Engineer: What is the target?

Analyst: An acyloxyacyl hydrolase from Aeromonadaceae, or possibly one domain of it. The site spans several beta strands and neighbouring loops. Every structure here, and every gain, loss or tie, is a computed estimate, not a measurement.

Engineer: The target sequence is: MNKTLLLLFALAAAPAQADWSLVVGAGGGDGADRLSLGAEWQQPAPWFESDSGQFDYGLWFDSSYWELGDDELVQLSLVPTLYYATHADGLRPFAFVGVGPAWISQTRLEQRRFSTQFQFSSRVGVGVALARHSLALEGGHLSNAGIARPNDGLTSWGVSYRYNF

The starting design, a 71-residue minibinder, is: NSPYEEQKEYIKEILKAMLKMMLKELKKEIKELKKAKKNGDSKKEIKKIEKQIEGNAFQVIAAALMYAALD

Predicted complex (target, then binder):
């Protein structure tokens, strides 16, 4: 049984206290539109302590579908993400930032040239959580960081919803 | 030497390597912009380079914030 199947099984068998989330999102930028579906595993960040809030570390497993004109591509990414949330009852504001590897199904989206199927995916955002629900406004950037040229990249903005199990 | 301090150090080294790559690309793009302006390239070409710089700067800032948070 390969590691991918083991991960999917672990997600299905996660206990009620597990820090897993289902994440959906939509957005766009640079003329393209995006729809996303993913999962995130999140734990308290053991490297940080603060009286005013809590840092959490997340691993965001994302699949995104991009459209521009008559062209389209699929992005798969694994994005380590650092979260900060204040200690608050009820509605809890949070912010986050992440950068990680990504794979794209083709190296072109209309006139945009990515040159490699390997990319870096970056995210930054702010949001609010209430009980098991989170809503966020986020920015993102896709770029090969100069591995090959042209490196046109893709910058986007959007919203995401997270259900925290 | 806790396991968390070793993890932190390893993550910091990965982030530093990523930042080095991204900063190198950003510096190249800034040089390309200066050259395009000096050569009198079209406004369309200059704007394209400026958008590339803006996007790659976004990525540098994200990686730098993650690095700073571990420091």
């Amino acid at each position: 049984m390969n590691k991918t199947l083991l991960l999917l099984f672990a997600l299905a068998a996660a206990p009620a206290q597990a820090d897993w989330s289902l994440v959906v999102g939509a957005g766009g930028g640079d003329g393209a539109d995006r729809l996303s579906l993913g999962a995130e595993w999140q734990q308290p960040a053991p490297w940080f302590e603060s009286d005013s809030g809590q840092f959490d570390y997340g691993l965001w497993f994302d699949s995104s579908y991009w459209e521009l004109g008559d062209d389209e591509l699929v992005q798969l990414s694994l994005v380590p993400t650092l979260y900060y949330a204040t200690h608050a009852d009820g509605l809890r504001p949070f912010a986050f930032v992440g950068v990680g590897p990504a794979w794209i199904s083709q190296t072109r989206l209309e006139q945009r040239r990515f040159s490699t199927q390997f990319q870096f995916s970056s995210r930054v955002g702010v949001g609010v959580a209430l009980a098991r629900h989170s809503l966020a406004l986020e920015g993102g950037h896709l770029s090969n960081a100069g591995i090959a040229r042209p490196n046109d990249g893709l910058t986007s903005w959007g919203v995401s919803y997270r259900y925290n199990f | 030497n806790s396991p968390y301090e070793e993890q932190k150090e390893y993550i910091k080294e990965i982030l530093k390597a990523m930042l080095k790559m991204m900063l190198k690309e950003l510096k190249k793009e800034i040089k390309e912009l200066k050259k395009a302006k000096k050569n009198g390239d079209s406004k369309k070409e200059i704007k394209k380079i400026e958008k590339q710089i803006e996007g790659n700067a976004f990525q540098v800032i994200a990686a730098a914030l993650m690095y700073a948070a571990l420091d």

This is the baseline until a variant improves on it, and all mutations are in the binder. What do Glu25→Trp, Ala63→Leu and Met66→Leu do together?

Analyst: They make a poorer predicted binder, with no reliable placement on the target. In the baseline, Glu25 forms a salt bridge with target Arg149, Ala63 grazes target Val99, and Met66 rests on target Pro80 and Val97 through Val99. No one mutation can be blamed.

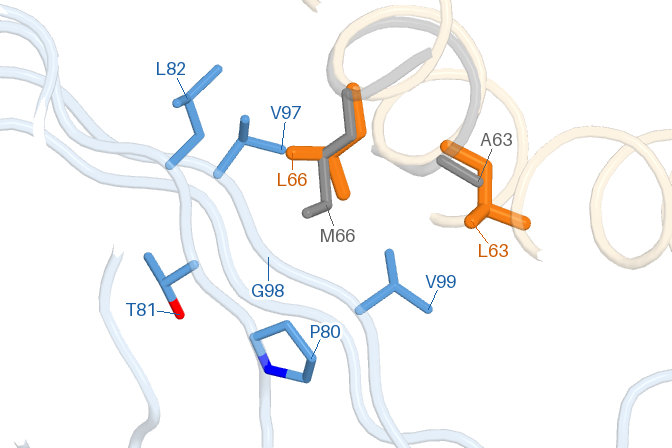
Met66→Leu and Ala63→Leu overlaid on the baseline pose near target Pro80 and Val99, with old side chains gray, new ones orange and target residues blue. The close-ups each come from a single predicted structure, whose polar contacts are dashed; the discussion ignores those that don't recur across predictions.

Engineer: What about Tyr4→Arg, Gln52→Met, Gly55→Ser and Leu65→Phe?

Analyst: Predicted binding is poorer, and the pose is uncertain. Tyr4 contacts target Pro46 and Trp47, Gln52 brushes target Asp152, and Leu65 meets target Val97. Gly55 makes a backbone hydrogen bond to target His141, where a side chain might crowd the approach.

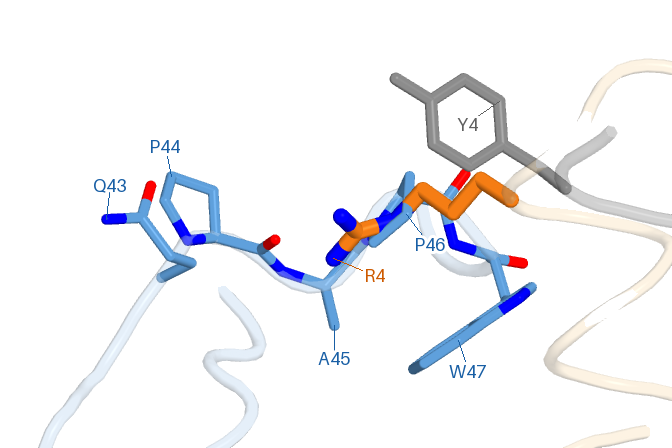
Tyr4→Arg overlaid on the baseline pose near target Pro46 and Trp47.

Engineer: And Glu25→Arg alone?

Analyst: That is a much poorer predicted binder, lacking a dependable pose. Replacing the acid that pairs with target Arg149 by a positive group probably turns attraction into repulsion.

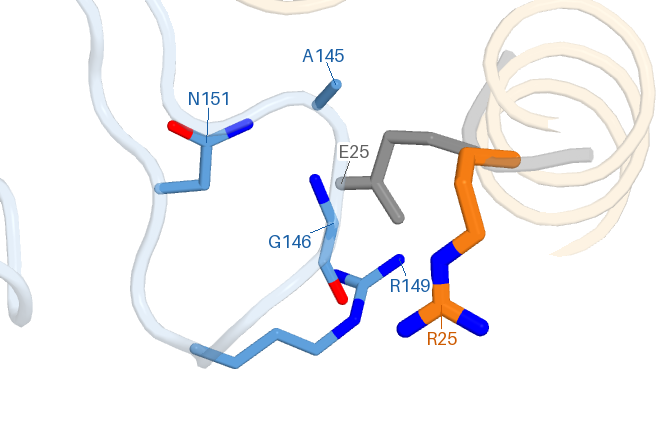
Glu25→Arg overlaid on the baseline pose beside target Arg149.

Engineer: How does Glu32→Tyr fare?

Analyst: Predicted binding is about the same. Glu32 also pairs with target Arg149, whereas Tyr32 makes no lasting contact, and binder Met21 picks up target Ala145. This second salt bridge seems dispensable.

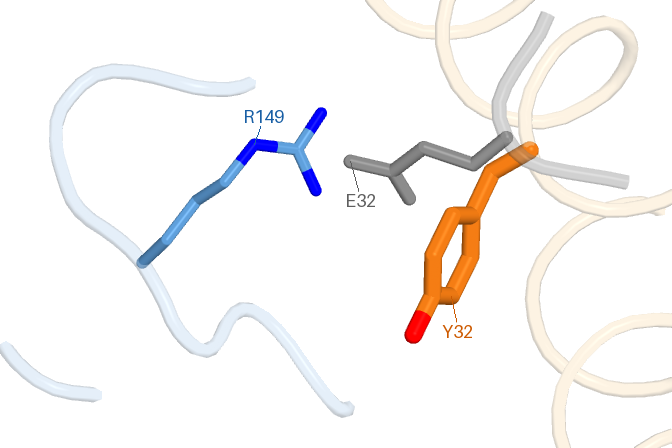
Glu32→Tyr with target Arg149.

Engineer: What happens with Met22→Lys?

Analyst: The variant is a poorer predicted binder and cannot be placed with confidence. Met22 lies against target Phe120, a greasy contact that likely suits a charged side chain badly.

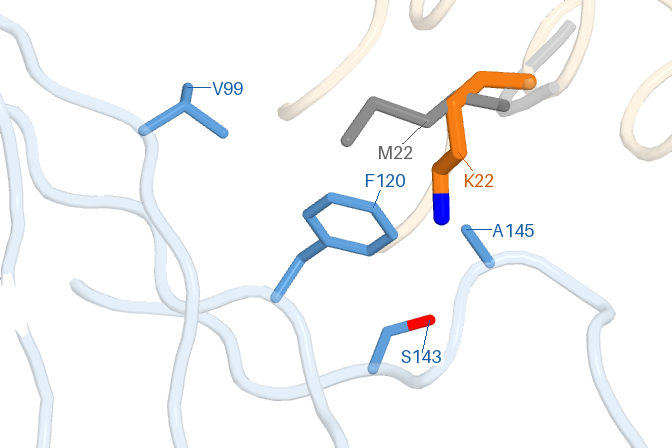
Met22→Lys overlaid on the baseline pose near target Val99 and Phe120.

Engineer: Take Gly55→Ala, Phe58→Trp and Ala63→Glu.

Analyst: Together they give a far poorer predicted binder, without a trustworthy pose. Phe58 covers target Ser122, Val124 and Gly139 through His141. Glycines leave a flat surface for a ring, but tryptophan may be too large. Added bulk at 55, or charge at 63 near target Val99, could also matter.

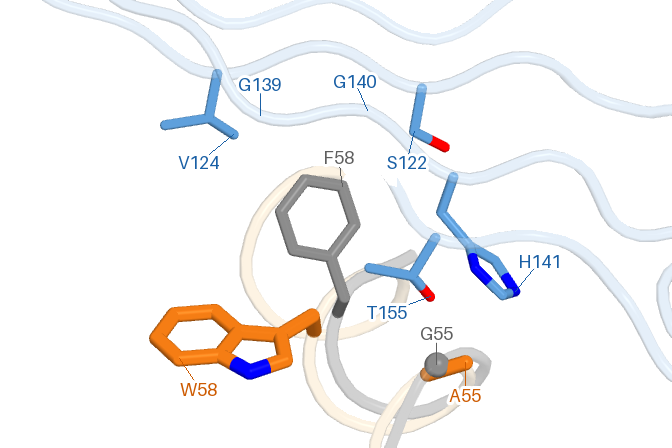
Phe58→Trp and Gly55→Ala overlaid on the baseline pose near target Val124, Gly140 and His141.

Engineer: And Glu25→Pro, Glu29→Pro, Gln59→Ile and Ala69→Lys?

Analyst: The prediction is for a much poorer binder, its position unresolved. Prolines may disrupt the first helix where it faces target Arg149. Isoleucine cannot reproduce Gln59's hydrogen bonds to target Ser122 and the Phe120 backbone, and lysine adds charge where Ala69 meets target Phe48.

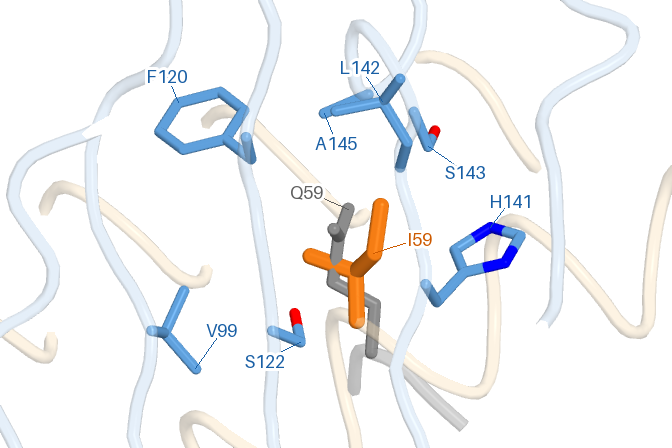
Gln59→Ile overlaid on the baseline pose near target Phe120, Ser122 and His141.

Engineer: What does Glu25→Lys do?

Analyst: It yields a far poorer predicted binder, with no convincing pose. Like arginine, lysine replaces the salt bridge partner of target Arg149 with a like charge, strengthening the case for repulsion.

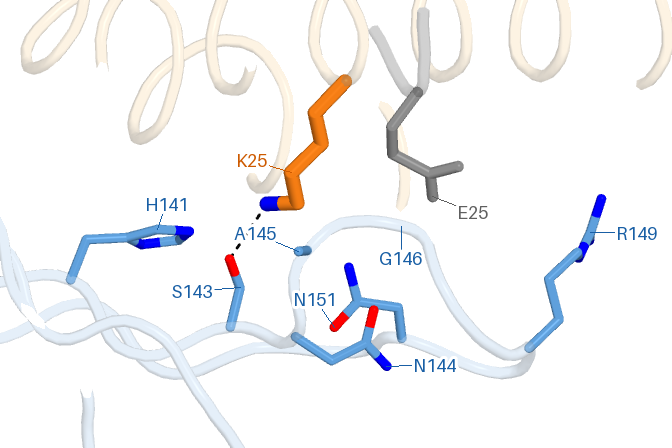
Glu25→Lys near target Ala145, Gly146 and Arg149.

Engineer: How about Gln59→Asp?

Analyst: This is a better predicted binder and becomes the baseline. Asp59 keeps the hydrogen bond to target Ser122 and still leans on target His141, but trades the bond to the target's Phe120 backbone for one to His141. A short carboxylate seems well matched to that serine and histidine.

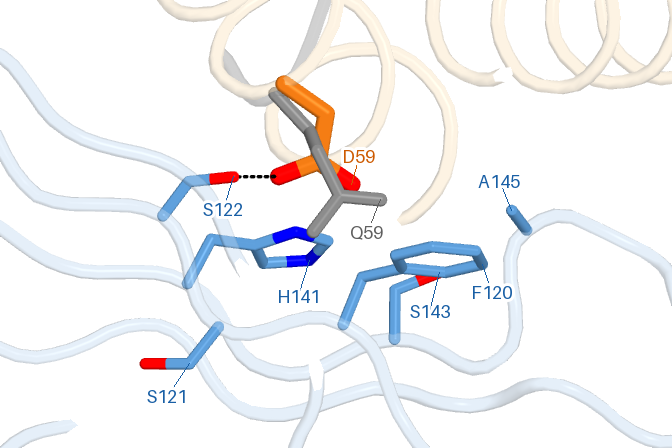
Gln59→Asp with target Phe120, Ser122 and His141.

Engineer: What comes of Glu29→Ala, Asn56→Gly and Met66→Ile?

Analyst: A poorer predicted binder, although binder Tyr4 gains a hydrogen bond to target Trp47. Light contacts disappear, from position 29 to target Arg149 and from 56 to target Ser143. Ile66 holds target Val97 through Val99 but misses Pro80, so methionine's reach may count.

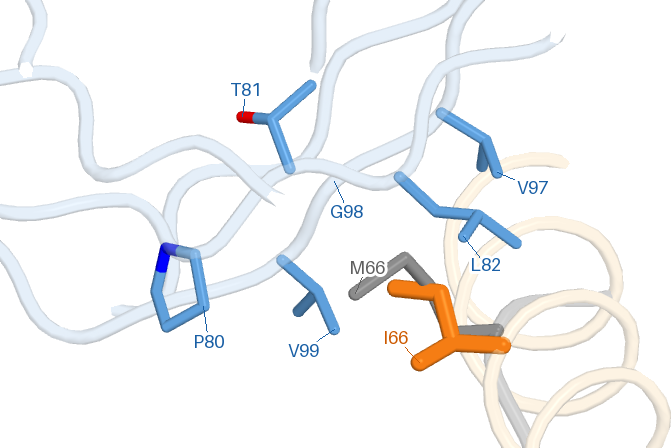
Met66→Ile near target Pro80, Val97 and Val99.

Engineer: Consider Tyr4→Asn, Lys8→Arg, Glu25→Asp and Ala69→Leu.

Analyst: They produce a better predicted binder, and all four carry forward. Asn4 settles on target Pro46, where Tyr4 now only skims nearby residues, and Arg8 retains target Trp47. Asp25 preserves the salt bridge to target Arg149 and the baseline's hydrogen bond to target Asn151. Leu69 swaps target Phe48 for Leu82, which binder Leu70 also reaches, while binder Lys28 meets target Arg149. Added hydrophobic packing may help, but the credit cannot be divided.

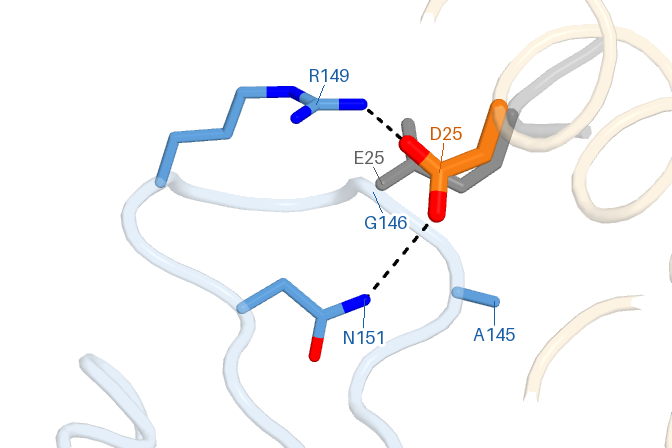
Glu25→Asp with target Arg149 and Asn151.

Engineer: And Glu50→Ile, Phe58→Trp and Met66→Leu?

Analyst: Predicted binding is much poorer. Position 50 stays clear of the target. Trp58 keeps only target Val124 from phenylalanine's broad footprint, Leu66 loses target Pro80 and Val99, and the new contacts of binder Lys28 and Leu70 vanish. Binder Asn56 gains a hydrogen bond to target Ser143, but the lost packing probably outweighs it.

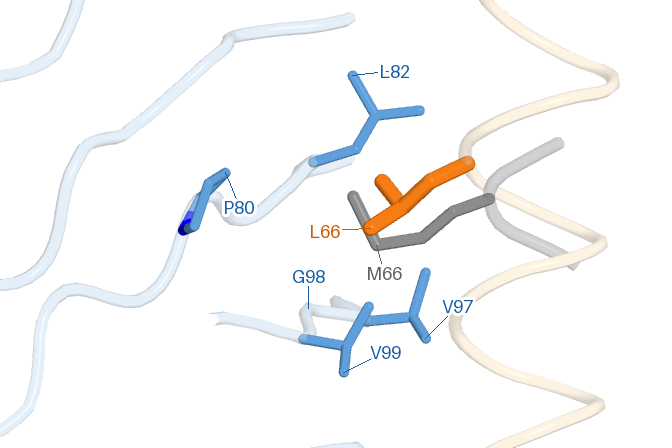
Met66→Leu near target Pro80, Leu82 and Val99.

Engineer: What of Met22→Phe, Ala62→Val and Leu69→Ile?

Analyst: The baseline moves to this variant, a better predicted binder. Phe22 adds target Val99 and Ala145 to its Phe120 contact. Val62 sits firmly on target Val97 through Val99 and Ser122, which alanine hardly reaches. Ile69 adds target Phe55 to Leu82, and binder Met21 gains target Ala145. Together they plausibly fill the hydrophobic interface more completely.

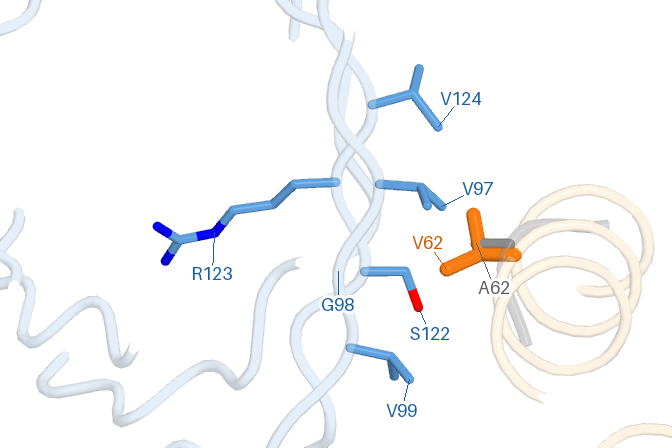
Ala62→Val with target Val97, Gly98, Val99 and Ser122.

Engineer: How do Asn4→Leu, Asp25→Pro and Leu65→Ile compare?

Analyst: That set is a poorer predicted binder. Leu4 keeps target Pro46 and adds a backbone hydrogen bond to Trp47, and Ile65 keeps target Val97. Pro25, however, loses target Ala145, Arg149 and Asn151, retaining only Gly146. Binder Met21 and Phe58 also shed contacts, while Asp59 gains one. Proline is the likeliest cause, though it is not isolated.

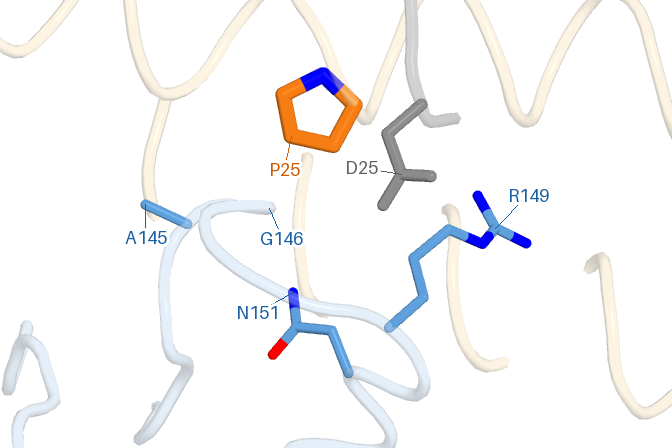
Asp25→Pro near target Gly146, Arg149 and Asn151.

Engineer: And Met18→Tyr?

Analyst: It leaves predicted binding essentially unchanged. Both side chains lie on target Val99 and Phe120, so either a flexible chain or a ring appears adequate.

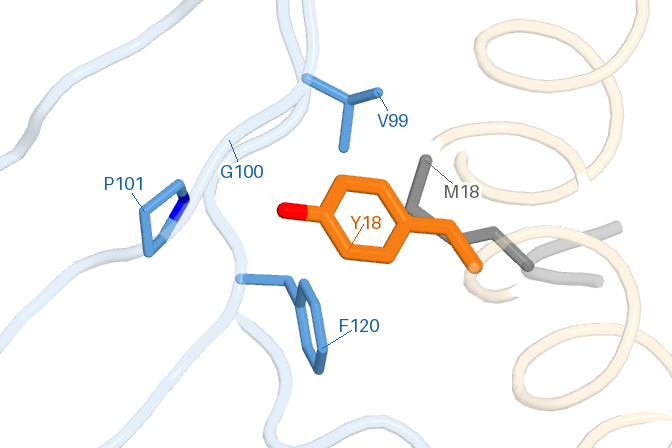
Met18→Tyr with target Val99 and Phe120.

Engineer: What does Leu15→Met change?

Analyst: The predicted binder is neither better nor poorer. Met15 engages target Val99 more fully than leucine, but binder Met66 loses that same residue, so the effects may cancel.

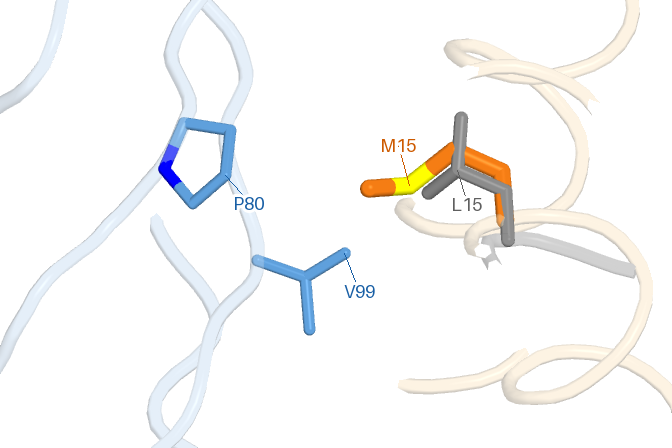
Leu15→Met near target Pro80 and Val99.

Engineer: What about Asp25→Trp, Lys28→Asp and Met66→Leu?

Analyst: They come out about level in predicted binding, and the baseline stays. Trp25 lies along target Ala145, Gly146, Arg149 and Asn151 without aspartate's polar bonds. Asp28 forms a salt bridge with target Arg149, which lysine only grazes, perhaps compensating. Leu66 loses target Val99 and binder Leu70 loses target Leu82, at no evident net cost.

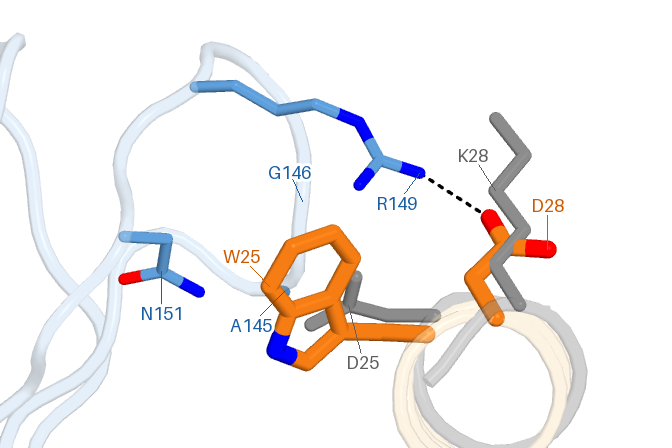
Asp25→Trp and Lys28→Asp with target Arg149 and Asn151.

Engineer: And Arg8→Val, Phe22→Met, Gly55→Thr and Phe58→Trp?

Analyst: The result is a far poorer predicted binder with no credible pose. Smaller side chains replace Arg8 on target Trp47 and Phe22 on target Phe120, while positions 55 and 58 grow beside target His141. Crowding there would fit earlier variants, though neither enlargement appears alone.

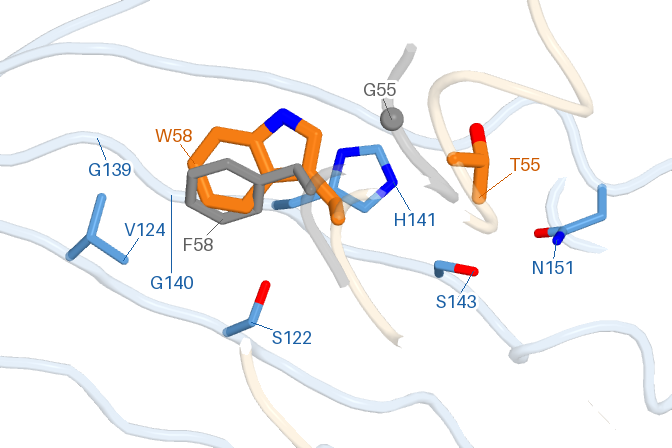
Phe58→Trp and Gly55→Thr near target Val124, Gly140 and His141.

Engineer: Which design is best overall?

Analyst: The one carrying Tyr4→Asn, Lys8→Arg, Met22→Phe, Glu25→Asp, Gln59→Asp, Ala62→Val and Ala69→Ile. It is a far better predicted binder than the start, with a confidently modelled interface.

Its sequence is: NSPNEEQREYIKEILKAMLKMFLKDLKKEIKELKKAKKNGDSKKEIKKIEKQIEGNAFDVIVAALMYAILD

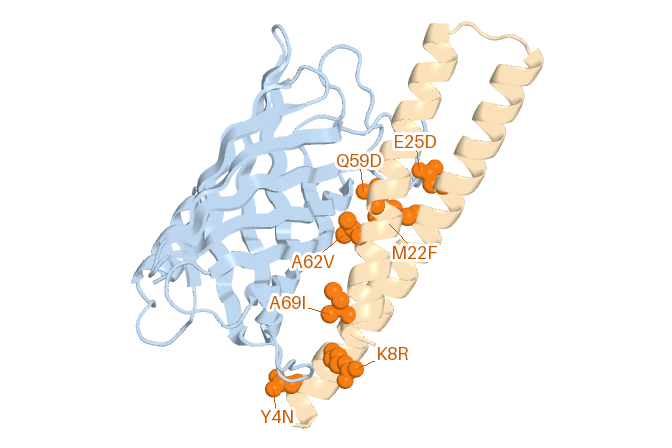
The whole final complex, with the target pale blue, the binder pale orange and side chains that differ from the start as orange spheres.

Engineer: So what does this target want from a binder?

Analyst: The predictions favor broad hydrophobic coverage with a few polar anchors. Binder Met18, Met21 and Phe22 cover target Phe120 and its surroundings, with tyrosine also tolerated at 18. Binder Val62, Leu65, Met66, Ile69 and Leu70 cover the patch around target Leu82, Val97 and Val99, while Arg8 rests on target Trp47.

Near target His141, they favor binder Gly55, Phe58 and Asp59, the last hydrogen bonding to target Ser122 and His141. Target Arg149 appears to want a nearby acid, at binder position 25 or possibly 28.

They argue against positive charge at 25 and lysine at 22, each unfavorable alone. Proline at 25, tryptophan at 58 and anything larger than glycine at 55 also look worth avoiding, though that evidence comes only from combined mutations.